# Designing a minibinder against the SphR regulatory protein

## The target and its site

The target is SphR, a transcriptional regulator of alkaline phosphatase synthesis from Eubacteriales; the chain used here may be one domain of it.

Target sequence: MKKIEIVARIFCDGVNTGEKTLLEWTDEEEKADSKLVCSILYYPGLEIRLSQRRVLKDGKEIHLSRYEYGVLSFMAQHPGTLFTKEEIFENVWAEDSESCLSAVTNTINRIRQKVEDHKETPVYIQTVSNLGYVFAMDKDFRRKIAK

The binder is an 88-residue minibinder.

Starting design: GPKYYYLPYKELRELRRNIEELAKSNPEFEIEIKVEDGGIKEAKIRYSKGVIEADYKDEEVRAIVYNVISYLLQIYKGRKVKLRIRYN

Modelled complex:
Amino acid sequence: MKKIEIVARIFCDGVNTGEKTLLEWTDEEEKADSKLVCSILYYPGLEIRLSQRRVLKDGKEIHLSRYEYGVLSFMAQHPGTLFTKEEIFENVWAEDSESCLSAVTNTINRIRQKVEDHKETPVYIQTVSNLGYVFAMDKDFRRKIAK
Amino acid sequence: GPKYYYLPYKELRELRRNIEELAKSNPEFEIEIKVEDGGIKEAKIRYSKGVIEADYKDEEVRAIVYNVISYLLQIYKGRKVKLRIRYN
């Protein structure tokens, strides 16, 4: 069993005046859900048909290369999870000994050109400065636009 | 290579919301991350007087440390904030 606990200590003039739990999480409930087979992922404006390896943007099929589809589908199956370049590389380029980490950055740039409405402000694959990438990190992404 | 600990999206959203509330109300705080998985792995992120300082030694907790840092940087967007990360 894996447990993660994140706690804040609050200070006033250098003195600890309180504590607040920010998160407690265990992996027991997620093990039960990992057995589900998901054939289609839905996001606002984007549909990923995993069994068919097809991607639709605003209802229109778009072409992705093997690595582009690999990165997109991998990350979209783990929304909100921060992945470093190294983690993405290991999961998508697993048997490719000749590629380097810059392939991840280049592939993400090409994905963004095809799926983002505004590549300068991406909403599907977001960069976390100097740390890595996340898919659909912002909760507002799932509810924005409705207005 | 080592496996990284990460939080699912739902928990990241909850964490972000709670960090926003913390930072809105408090000018000085320390966030401690503890991961229990056979042993204990820890990290600390401190904020005081415009400086974010992060300390951790286990690369497996890096993703969670960087989640916290990214939320603080977003909250303090538009301020002059200095970031110091010590990975030992």

The site has three parts. Two target strands, Lys3 to Cys12 and Lys20 to Trp25, offer an open edge and a greasy face. Beside them, the loop from Pro79 to Thr84 leads into a helix bearing Glu86, Glu87 and Glu90. Met137, Asp138 and Phe141 lie near the chain's end.

The starting binder ran its first strand along the target's Lys3 to Phe11 strand, backbone to backbone. Its helix 1 covered Leu22 and Leu23, its helix 2 faced Leu82, Val128 and Leu131, and its N-terminal loop reached toward Glu87. All structures here are models, and every gain or loss in binding is a computed estimate that no experiment has tested.

## Helix 1 over the strands and the loop

The first mutant was Asn18Arg/Ile19Gln. In the parent, the Asn18 side chain hydrogen-bonded to the backbone of target Leu22 and packed against it, while neighboring Ile19 only grazed Leu22. The pair is predicted to be strongly deleterious, so the parent stayed. The model gave no trustworthy placement for this mutant, leaving no new contacts to read. A likely reason is that a large charged residue and a polar one suit a nonpolar surface poorly, though the two changes cannot be separated.

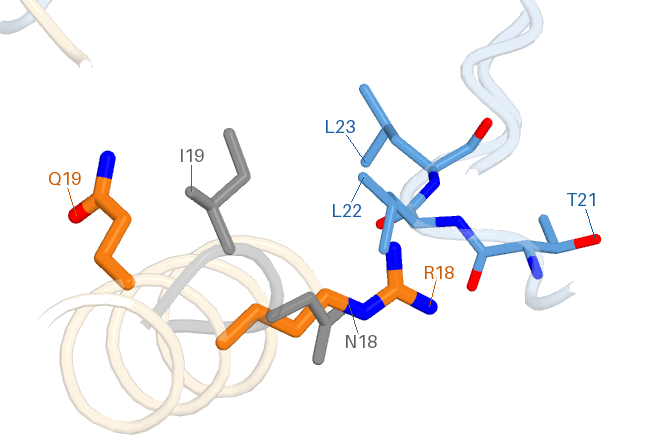
Asn18Arg and Ile19Gln laid onto the earlier design's pose, with the old side chains in gray, the new ones in orange and target residues Thr21, Leu22 and Leu23 in blue. These views use one predicted model apiece and draw its polar contacts as dashes; only those that persist from model to model count as bonds in the text.

Next came Leu12Asp/Phe29Glu. Leu12, on helix 1, packed on target Gly80; Phe29, at the start of the binder's strand, brushed Arg9, Ile10 and Phe11. This mutant also comes out far behind in the prediction, and the parent was kept. Again the modelled complex was too uncertain to interpret. Both changes put a negative charge where a hydrophobic side chain had been, which probably cost nonpolar contact, but neither can be blamed alone.

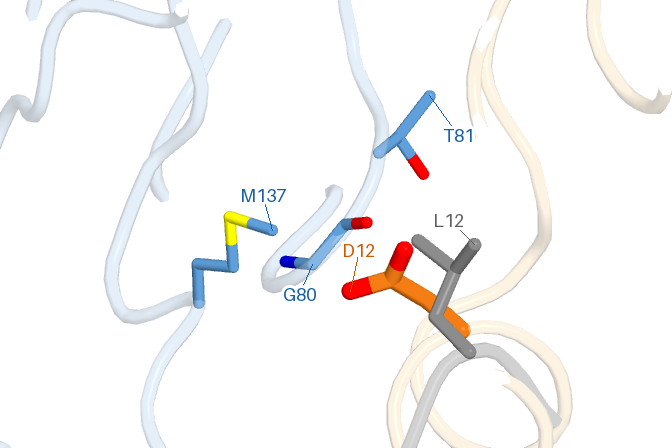
Leu12Asp laid onto the earlier design's pose, with target residues Gly80, Thr81 and Met137.

## The N-terminal loop and the acidic helix

The Tyr4Trp/Pro27Glu mutant altered two loops. Tyr4 packed on target Glu87, whereas Pro27 had no lasting contact with the target. The pair is predicted to be beneficial, and it became the new parent. Trp4 now lay against both Glu87 and Glu90, and Leu12 gained contact with Thr81. The larger aromatic surface may have helped, but Glu27 still touched nothing steadily, and its share of the gain is unknown.

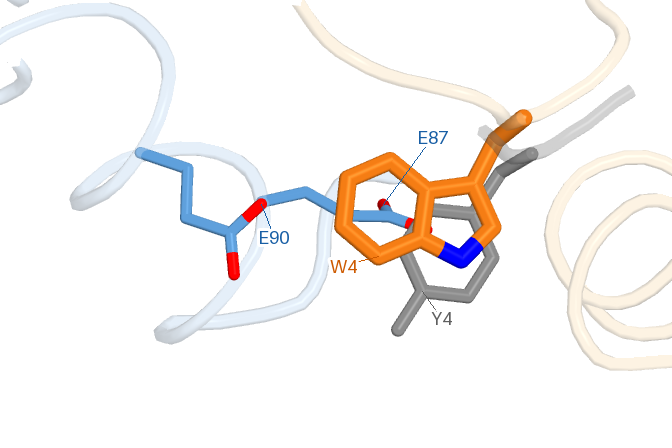
Tyr4Trp, with target residues Glu87 and Glu90.

## Helix 2 and the paired strand

Ile69Val/Leu73Phe changed helix 2. Ile69 packed on target Leu131, and Leu73 skimmed the same residue. The mutant comes out behind in the prediction and was dropped. Phe73 took up the packing on Leu131, while Val69 lost its steady contact; Leu7 also let go of Trp25, and Tyr9 of Phe141. The smaller valine may have left a gap, but the two effects were not isolated.

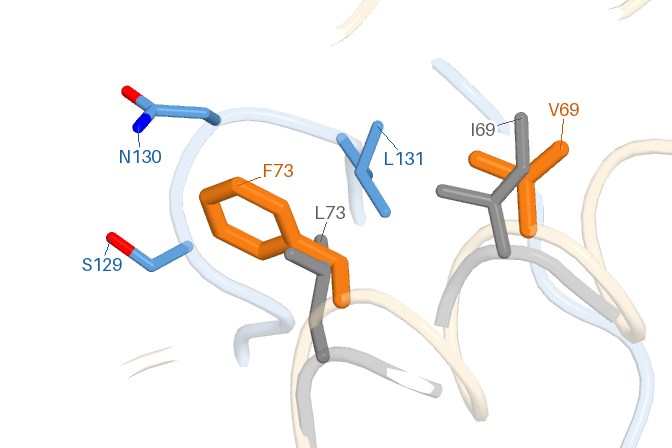
Leu73Phe and Ile69Val, with target residues Ser129, Asn130 and Leu131.

On the binder's strand, Ile31 packed on target Leu22, and the next mutant made it Ile31Leu. The change is predicted to be neutral, and the parent stayed. Leu31 packed on Ala8 instead. The two side chains are similar in size and equally greasy, which probably explains the tie.

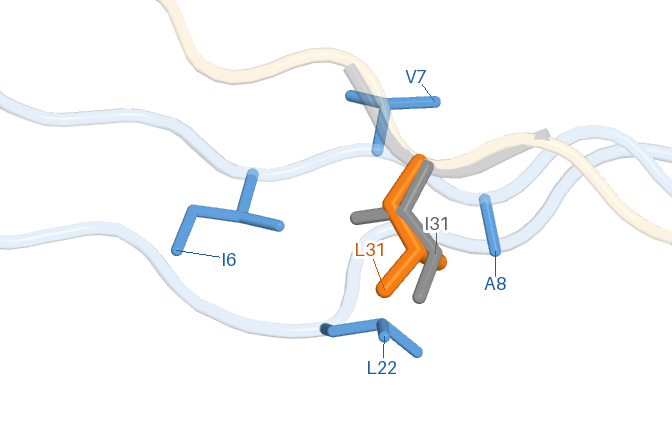
Ile31Leu, with target residues Ile6, Val7, Ala8 and Leu22.

Glu32Asp/Glu36Lys followed on the same strand. Glu32 paired through its backbone with target Val7 and formed a salt bridge with Arg9; Glu36 paired through its backbone with Lys3. The prediction saw no real difference, so the parent was retained. Asp32 kept both interactions, and Lys36 added a salt bridge with Glu5. That the charge at 32 was preserved fits the result, although the extra salt bridge brought no visible predicted gain.

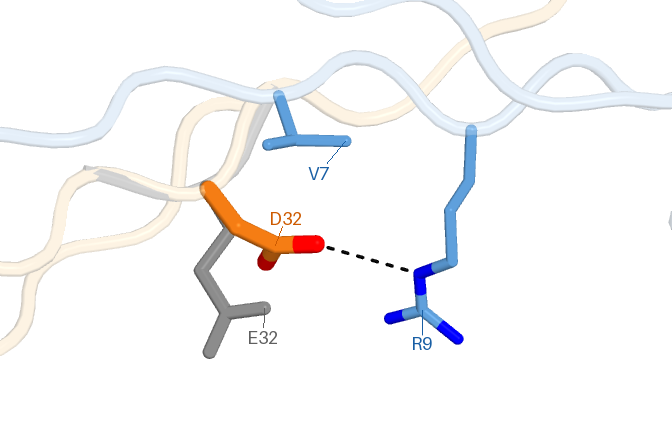
Glu32Asp, with target residues Val7 and Arg9.

## The acidic helix and the Gly80 loop

The next mutant, Trp4Leu, replaced the tryptophan that lay on Glu87 and Glu90. It is predicted to be about neutral and was not carried forward. Leu4 only grazed Glu87, while Tyr6 picked up a hydrogen bond to that same glutamate. This new bond may have offset the lost packing.

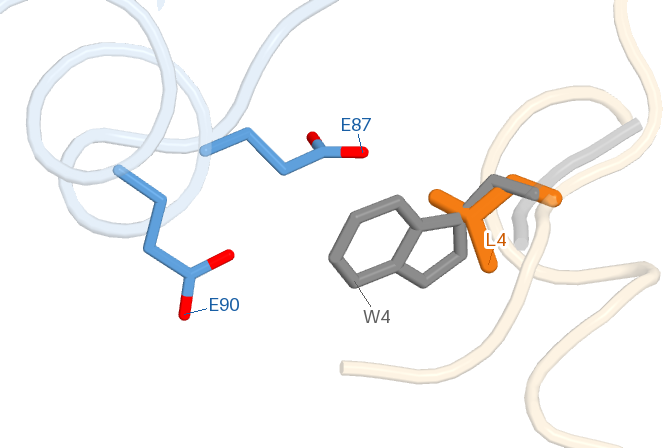
Trp4Leu, with target residues Glu87 and Glu90.

Asn67Glu changed a helix 2 residue whose side chain hydrogen-bonded to the backbone of target Gly80. The mutant is predicted to be strongly deleterious, and the parent stayed. Glu67 bonded to and packed on Thr81 instead, while Tyr6 lost Thr81, Leu12 lost Gly80 and Tyr9 lost Phe141. The negative charge seems a poor substitute for a neutral amide here.

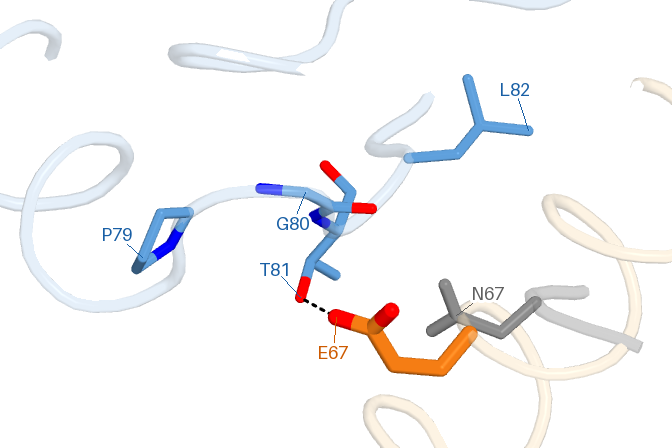
Asn67Glu, with target residues Pro79, Gly80, Thr81 and Leu82.

## The flank of helix 1

Glu14, which packed on target Leu23, became serine in the Glu14Ser mutant. The change is predicted to be neutral, and the parent was kept. Ser14 made no steady contact with the target. The small polar side chain was too short to replace the packing, which the prediction evidently counts for little.

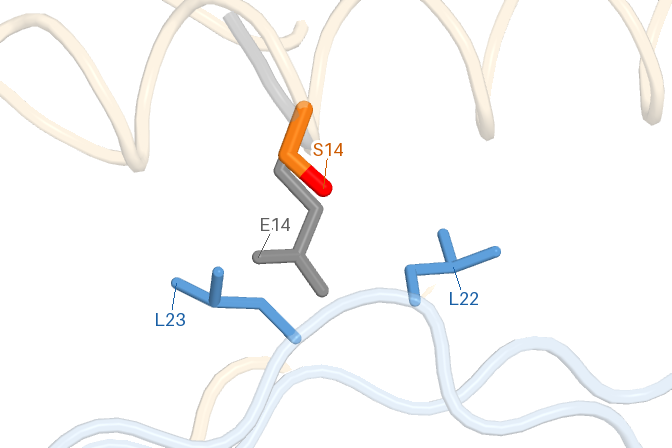
Glu14Ser, with target residues Leu22 and Leu23.

Arg16Lys was tried on the same helix, where Arg16 lightly touched target Met137 and Asp138. It came out level with the parent, which remained in place. Lys16 still brushed Met137 but not Asp138. Both residues carry a positive charge, and the original contact was slight, so little was at stake.

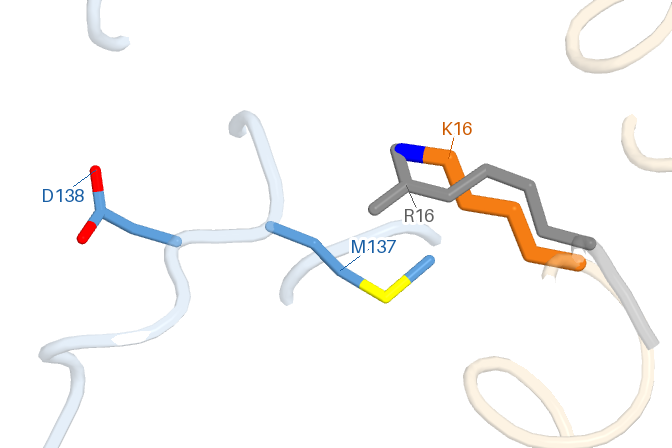
Arg16Lys, with target residues Met137 and Asp138.

## Helix 2 beside Leu82, and the strand's end

In Ala63Ser, the replaced alanine had only skimmed target Leu82 and Glu87. The mutant comes out ahead in the prediction and became the new parent. Ser63 hydrogen-bonded to the backbone of Leu82, and Tyr6 now both packed on and hydrogen-bonded to Glu87. Leu7 lost Trp25 and Ile64 lost Ile4, so the gain was not free. The likeliest benefit is a polar group that alanine lacks.

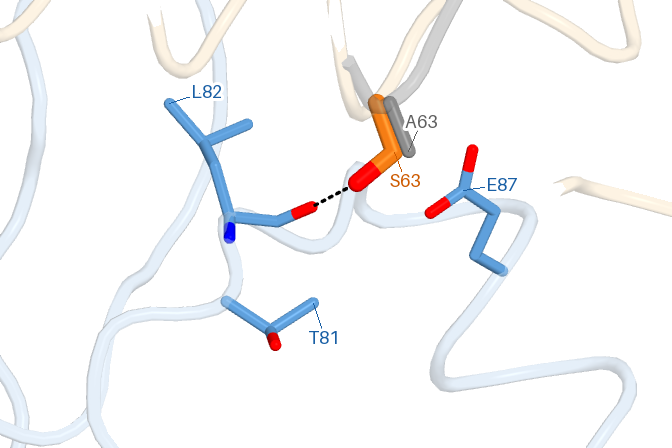
Ala63Ser, with target residues Thr81, Leu82 and Glu87.

Asn67Ile returned to the asparagine on helix 2, which now hydrogen-bonded to the backbone of both Gly80 and Leu82 and packed on Leu82. This change is predicted to be strongly deleterious, and the parent stayed. Ile67 kept the packing on Leu82 but lost the hydrogen bonds, as a hydrocarbon side chain must. That loss is the probable cause.

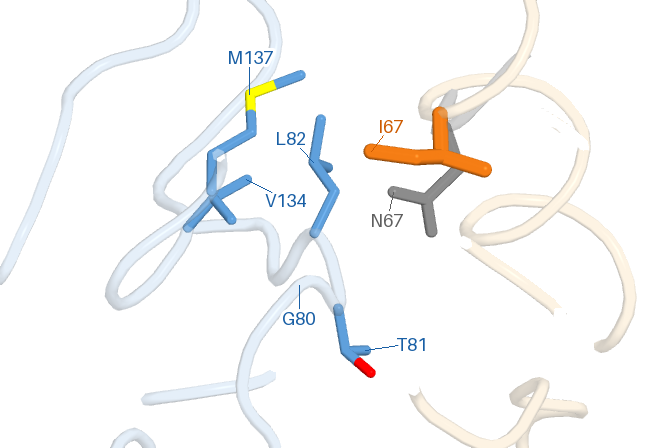
Asn67Ile, with target residues Gly80, Thr81, Leu82, Val134 and Met137.

Glu36Tyr/Ile69Phe joined the far end of the strand to helix 2. Glu36 paired with Lys3 through its backbone, and Ile69 packed on Leu131. The mutant is predicted to be deleterious and was set aside. Tyr36 kept the pairing and added contacts with Lys3 and Glu5, and Phe69 still packed on Leu131. The local contacts therefore do not explain the result, though Tyr6 lost its packing on Glu87, and Tyr9 and Arg13 lost Met137.

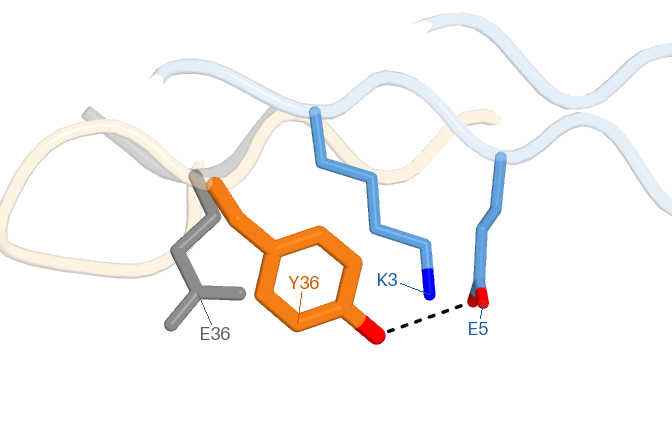
Glu36Tyr, with target residues Lys3 and Glu5.

## The corner between Gly80 and Glu90

Tyr6 packed on target Thr81, Phe83 and Glu87 and hydrogen-bonded to Glu87; Tyr6Gly removed its side chain. The mutant comes out behind in the prediction, leaving the parent unchanged. Gly6 made no steady contact, and Trp4 also lost its packing on Glu87 and Glu90. Losing both the aromatic ring and its polar group is a sufficient likely reason.

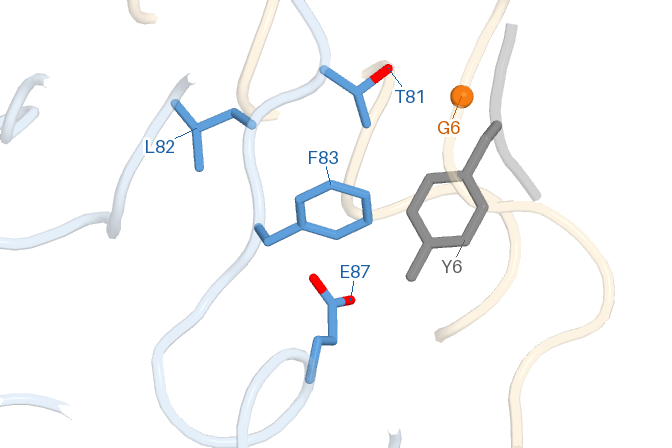
Tyr6Gly, with target residues Thr81, Leu82, Phe83 and Glu87.

Asn67Gln lengthened the side chain that bonded to the backbone of Gly80 and Leu82. The change is predicted to be beneficial, and the mutant became the new parent. Gln67 kept both hydrogen bonds and packed on Thr81. Arg62 gained a hydrogen bond to Thr84 and a salt bridge with Glu87, though Ser63 gave up its bond to the Leu82 backbone. Glutamine keeps the neutral amide and adds length, which probably suits this loop.

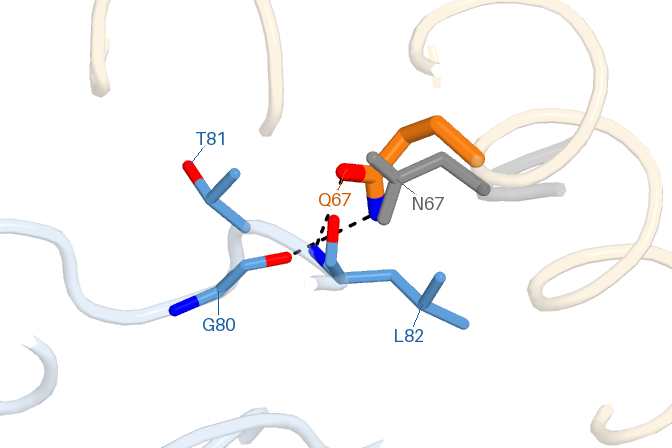
Asn67Gln, with target residues Gly80, Thr81 and Leu82.

Trp4Ala cut back the tryptophan, which by now packed on Glu86, Glu87 and Glu90. It is predicted to be deleterious and was not kept. Ala4 merely grazed Glu87, and Arg62 lost its interactions with Thr84 and Glu86. Alanine is probably too small to cover this helix.

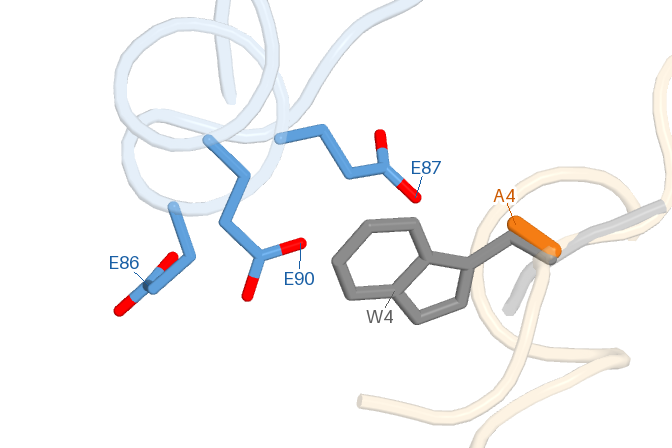
Trp4Ala, with target residues Glu86, Glu87 and Glu90.

## The final design

The overall best was the Asn67Gln mutant, which also carries Tyr4Trp, Pro27Glu and Ala63Ser. It comes out far ahead of the starting design in the prediction, with a confidently modelled interface.

Final design: GPKWYYLPYKELRELRRNIEELAKSNEEFEIEIKVEDGGIKEAKIRYSKGVIEADYKDEEVRSIVYQVISYLLQIYKGRKVKLRIRYN

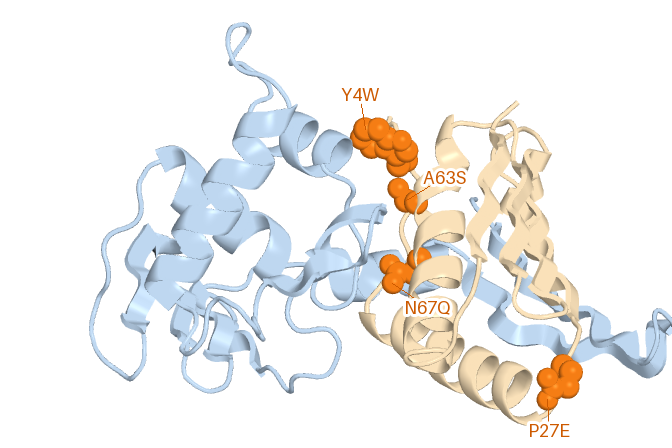
The whole final complex, with the target in pale blue, the binder in pale orange and the side chains that differ from the start shown as orange spheres.

## What this target wants from a binder

The predictions favor a neutral amide at binder position 67, facing the target's Gly80 to Leu82 loop. Glutamine did better than asparagine, while a negative charge or a purely greasy side chain cost a great deal. Next to it, a small polar serine at 63 is preferred to alanine.

Against the acidic helix, position 6 wants its tyrosine rather than glycine. Position 4 wants bulk: tryptophan and leucine were predicted to be equivalent, and alanine was worse. Tryptophan's advantage over tyrosine remains uncertain because it arrived together with Pro27Glu.

Along the strands, position 31 accepts either isoleucine or leucine, and an acidic residue at 32 can face Arg9. Positions 14 and 16 tolerated the modest changes tried. Charged or polar replacements around 12, 18, 19 and 29 look risky, as do changes at 69, but all of these were tested only in pairs, so the responsible residue is unknown.